Reshaping a nanobody against a DUF503 domain-containing protein

The target was a DUF503 domain-containing protein from Chloroflexota: MQVLVFKIKIRLHDSRSLKNKRQFVKSTSTVIQKKFNVSIAEVEDQDLWQLATFGISISGNSSYHLRSQIFNIVKLIEESKENISIIDSYEEILTGF

The starting binder was a nanobody of 125 residues: EVQLVESGGGLVQPGGSLRLSCAASGVDTSNLPMGWFRQAPGKGREFVATHYIFGGSDRTNYADSVKGRFTISRDNAGNSVYLQMNSLRAEDTAVYYCLFIKRDFATRSSVYDYWGQGTQVTVSS

Residues are numbered sequentially along each chain, not by an antibody scheme. All structures, and every judgment of whether a change helped or hurt binding, were computed rather than measured.

The site centred on a target strand running from I84 to E91, flanked by a helix bearing V74 and E78 and by a stretch containing F6, K9, R11 and H13. The binder's CDR2 loop met the strand and helix, CDR1 touched I87, CDR3 reached R11 and D88, and framework aromatics lay against H13. Each step was made on the current lead, initially the starting nanobody.

The first step combined F54Y and I101Y, and the variant was predicted to bind about as strongly as the current lead. Binder Y54 kept the phenylalanine's contacts with target F6, V74 and I86 but lost S89. Binder Y101 still lay against target R11 and I87, and added packing and a hydrogen bond to H13. The new contacts brought no net benefit, and neither change was kept.

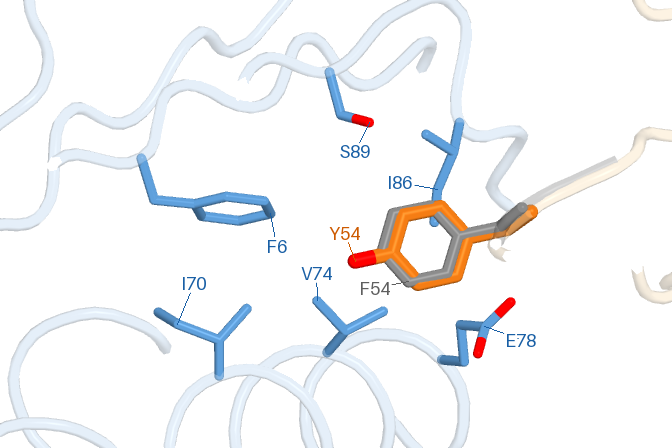
F54Y near target F6, V74, I86 and S89, with the old side chain gray, the new one orange and target residues blue. These views use one predicted model apiece and draw its polar contacts as dashes; the text follows the consensus of the predictions, so the two can differ.

Y52N and R103Q came next, and predicted affinity declined steeply. Binder Y52 had hydrogen-bonded to target E78 while resting on I84, S85 and I86, and binder R103 had formed a salt bridge with target D88. Asparagine lacks the ring and glutamine the charge, so either could have been responsible. The variant could not be placed reliably on the target and was dropped.

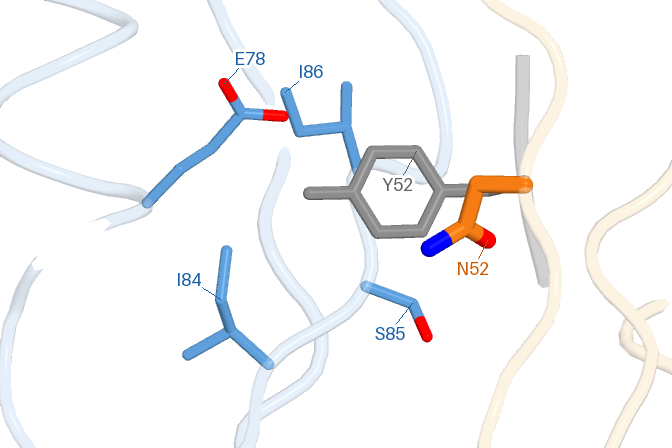
Y52N beside target E78, I84, S85 and I86.

With Y52L, F54Y and S109D, the modelled grip loosened greatly, and no dependable complex emerged. Leucine is hydrophobic but cannot make tyrosine's hydrogen bond to target E78. Because F54Y had been tolerated alongside I101Y, and binder S109 only grazed target L48, Y52L was the likeliest cause. The lead stayed as it was.

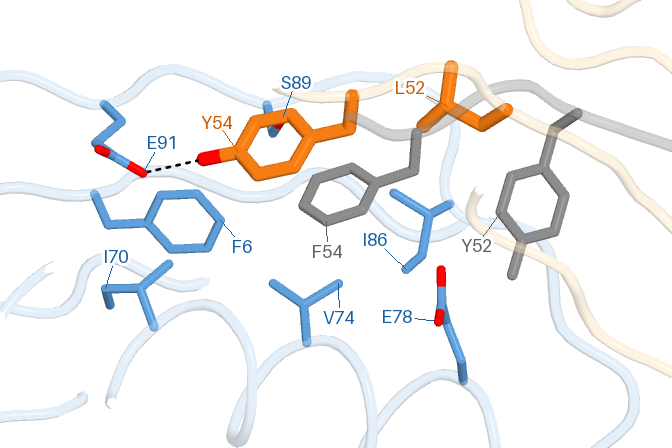
F54Y and Y52L among target F6, V74, E78 and I86.

The single change P33V, in CDR1, strengthened predicted binding. Proline had touched only target I87, whereas valine also reached S85, and binder T50 gained contact with target H13. The small branched side chain probably fitted the strand's surface more fully. This variant became the current lead.

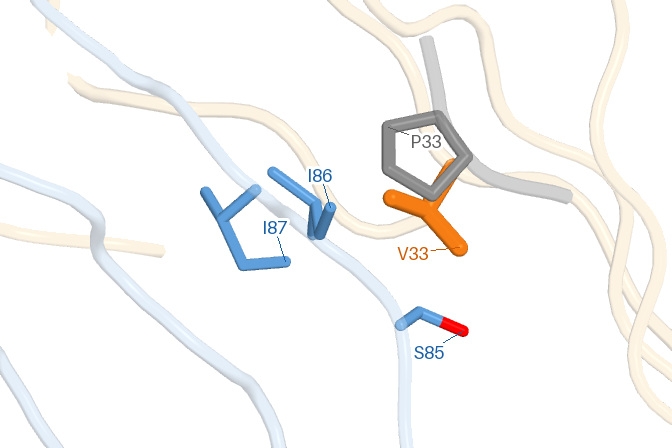
P33V against target S85, I86 and I87.

The CDR2 pair F54V and G55L was computed to enhance affinity. Binder V54 kept target V74 and I86 but gave up F6. Where glycine had made no steady contact, L55 lay against target F6, F71, S89, Y90 and E91, and its backbone hydrogen-bonded to S89. Moving bulk one position along the loop apparently covered this aromatic patch better, although the contacts gained in the previous step dropped away. Both changes were carried forward.

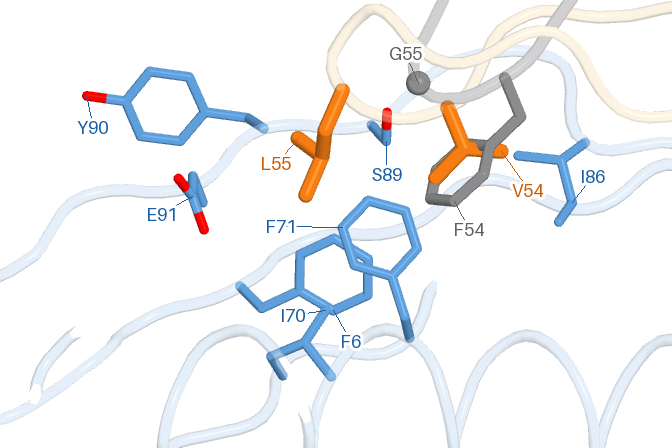
F54V and G55L with target F6, F71, I86, S89, Y90 and E91.

A variant carrying I53T, L55I and R103Y seemed, in the model, to bind more strongly than the current lead. Binder position 53 remained marginal, and I55 kept leucine's contacts except target F71. Binder Y103 exchanged the salt bridge with target D88 for a hydrogen bond, and nestled against K9, I87 and D88. A neutral ring may suit a surface that mixes opposite charges with a hydrophobic residue, but its contribution was not isolated. All three changes entered the lead.

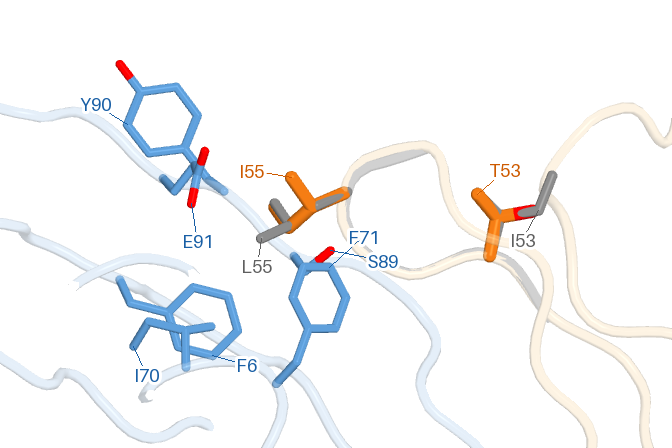
L55I and I53T near target F6, F71, S89, Y90 and E91.

For I101V, computed affinity fell below that of the current lead. Isoleucine had rested on target R11, whereas valine, one carbon smaller, only brushed R11 and I87. The position appeared to need the extra reach, and isoleucine was retained.

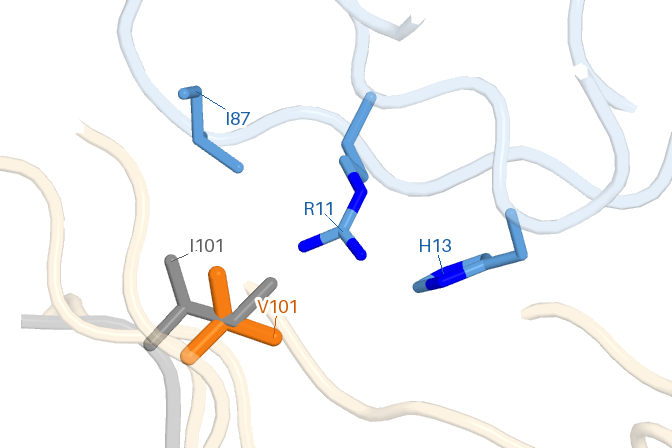
I101V beside target R11, H13 and I87.

When V54M, R59E and Y103L were made together, the predicted grip slackened sharply, with no trustworthy arrangement of the two proteins. Binder R59 had formed a salt bridge with target E78, which a glutamate would be expected to repel. However, leucine also removed the hydrogen bond to target D88, and methionine may have crowded F71, V74 and I86. None was kept.

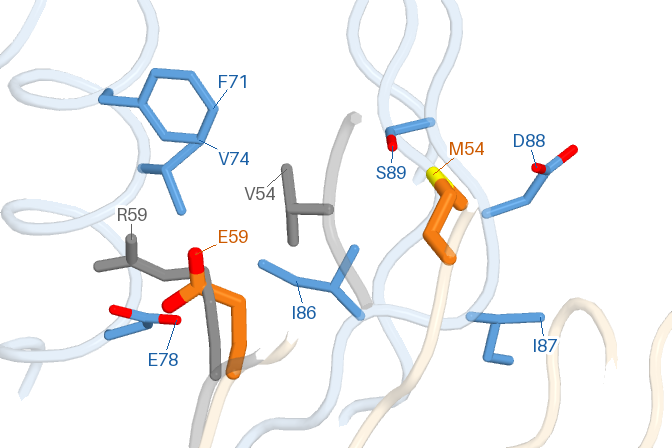
V54M and R59E near target F71, V74, E78 and I86.

Introducing I55R and Y103K weakened modelled binding. Both residues made salt bridges, R55 with target E91 and K103 with target D88. Yet binder position 55 lost its backbone hydrogen bond and its packing along target S89 to E91, while position 103 lost target K9 and I87. The charge pairs apparently did not repay the lost fit, and the lead stood.

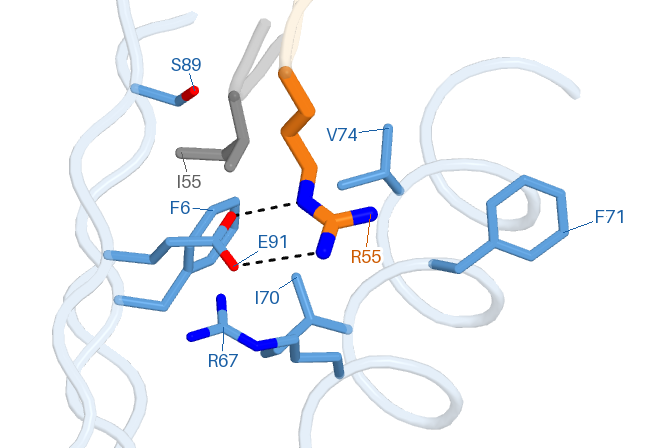
I55R among target F6, I70, S89 and E91.

I101Y with Y103K was predicted to reduce affinity severely and was set aside. The replaced residues had covered target R11, K9, I87 and D88. Each change had appeared earlier in a variant that still docked, but this pair gave no reliable structure, so the contacts did not explain the size of the loss.

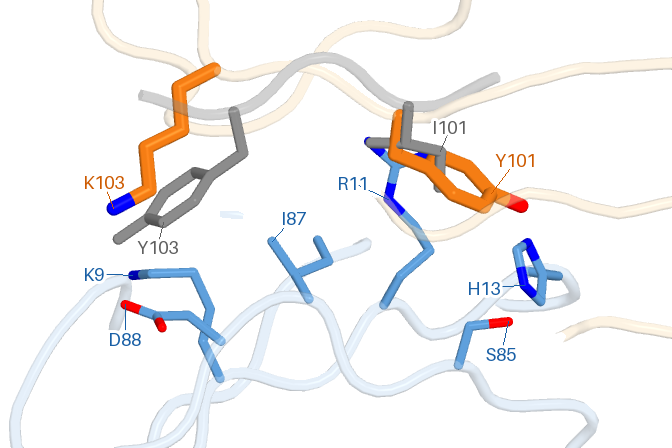
I101Y and Y103K near target K9, R11, H13, I87 and D88.

The variant with V33M, Y52V and I55N appeared by computation to bind far less strongly than the current lead, and its placement was uncertain. It put a longer side chain against target S85 and I87, removed the hydrogen bond to E78, and offered a polar amide to F6 and Y90. Any of these could have hurt, and all were discarded.

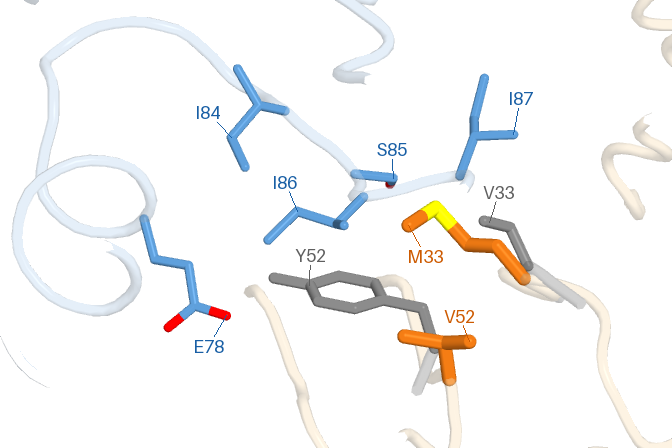
Y52V and V33M beside target E78 and I84 to I87.

V33P and I55G restored two starting residues, and predicted affinity dropped far below the lead's, without a credible complex. Glycine removed the side chain that had covered target F6 and Y90, and proline had earlier fallen short of S85. The starting nanobody had tolerated both, perhaps because its F54 covered target F6, as V54 did not. The lead was unchanged.

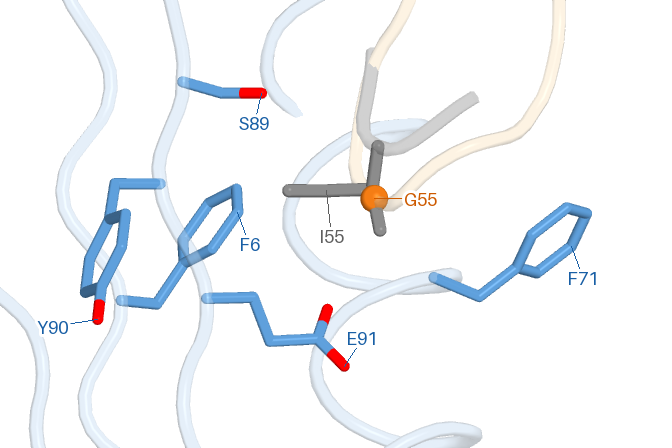
I55G near target F6, F71, S89, Y90 and E91.

With Y52N and S57I, the computed hold on the target became much looser, and no binding position could be assigned with confidence. Binder S57 had touched target F71, where isoleucine might seem a reasonable partner, but the loss of the Y52 ring and hydroxyl probably obscured its effect. Neither change was adopted.

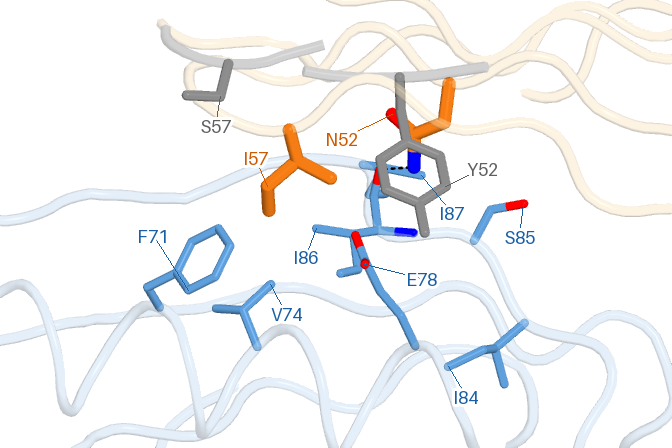
Y52N and S57I with target F71, V74, E78 and I86.

Y52R alone greatly weakened predicted binding and was rejected. Arginine could in principle have paired with target E78, yet no reliable complex formed in the model. This step isolated binder position 52, and together with the asparagine, leucine and valine variants it suggested a need for a ring lying on target S85 and I86 with a hydroxyl reaching E78.

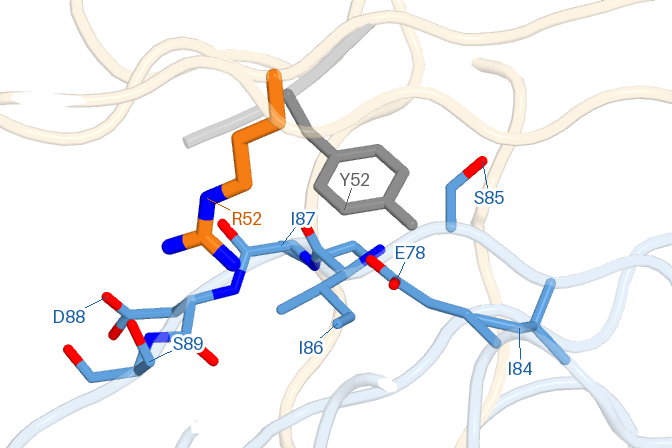
Y52R beside target E78, I84, S85 and I86.

T53L with R59Y was classed as strongly reducing predicted affinity, and the variant had no well-defined placement. Binder T53 had only skimmed target I86 and S89, so losing the R59 salt bridge to target E78 was the simpler explanation, although a bulky leucine could also have disturbed CDR2. The lead was retained.

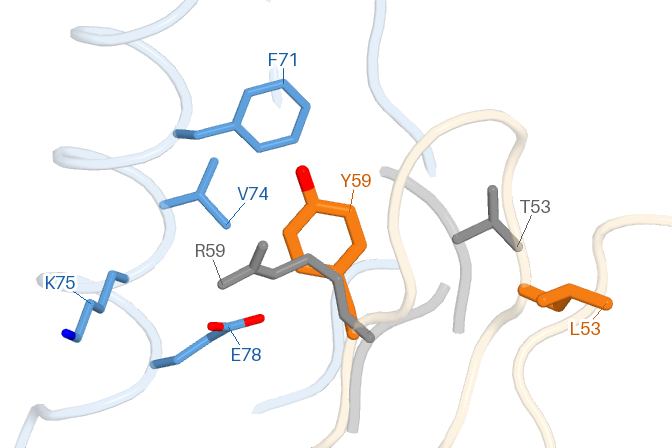
R59Y and T53L near target F71, V74, K75 and E78.

The D113Y variant was expected from the modelling to bind much less strongly than the current lead, and it could not be docked convincingly. Binder D113 had formed a salt bridge with target R11. The lost charge, the added bulk or both probably accounted for the result, and aspartate stayed.

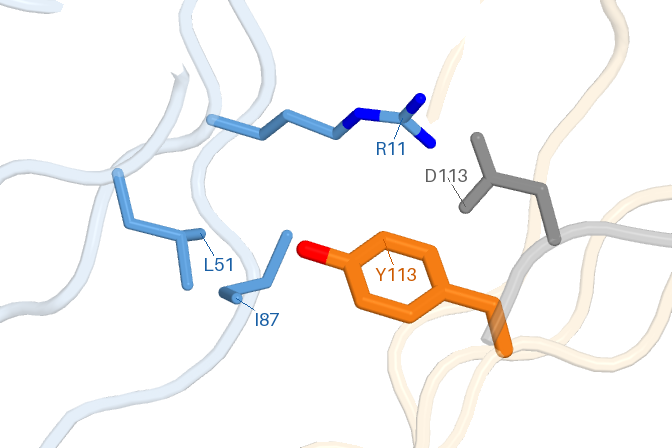
D113Y beside target R11, L51 and I87.

Y103D brought a large decline in computed affinity and left no dependable structure. Tyrosine had spread across target K9, I87 and D88. Aspartate offered little packing surface and would have put a negative charge near D88, which plausibly outweighed any attraction to K9. It was not kept.

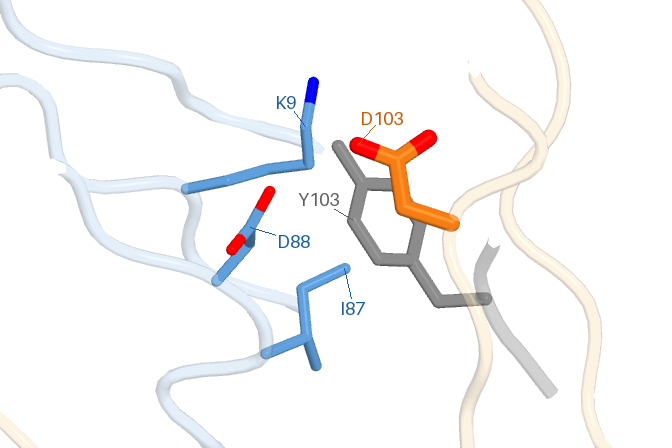
Y103D beside target K9, I87 and D88.

The best design was the lead from the sixth step, which differed from the start by P33V, I53T, F54V, G55I and R103Y. Its interface was modelled with confidence, and it was predicted to bind far better than the starting nanobody.

Its sequence was: EVQLVESGGGLVQPGGSLRLSCAASGVDTSNLVMGWFRQAPGKGREFVATHYTVIGSDRTNYADSVKGRFTISRDNAGNSVYLQMNSLRAEDTAVYYCLFIKYDFATRSSVYDYWGQGTQVTVSS

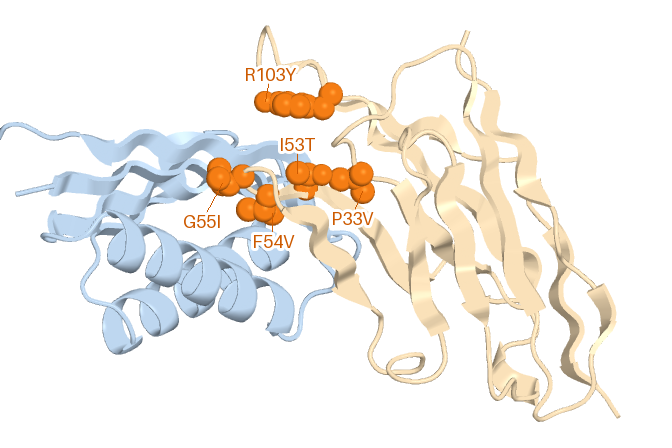
The final complex, with the target pale blue, the binder pale orange and side chains that differ from the start as orange spheres.

Against this target, the predictions favored a binder that packed closely along the I84 to E91 strand, with polar anchors on either side. The anchors were binder Y52, hydrogen-bonded to target E78, and binder D113, paired with target R11. Binder R59 probably served as another, though it was never changed alone. The favored packing came from valine at binder position 33, a side chain with isoleucine's reach at 101, tyrosine at 103, and a branched hydrophobic residue at 55 next to a compact valine at 54.

The predictions disfavored replacing Y52, giving up either anchoring salt bridge, shortening I101 or placing an acid at 103. Variants that traded the hydrophobic side chain at 55 for glycine, an amide or a charge also fared worse, always alongside other changes. New salt bridges did not appear to compensate for lost packing.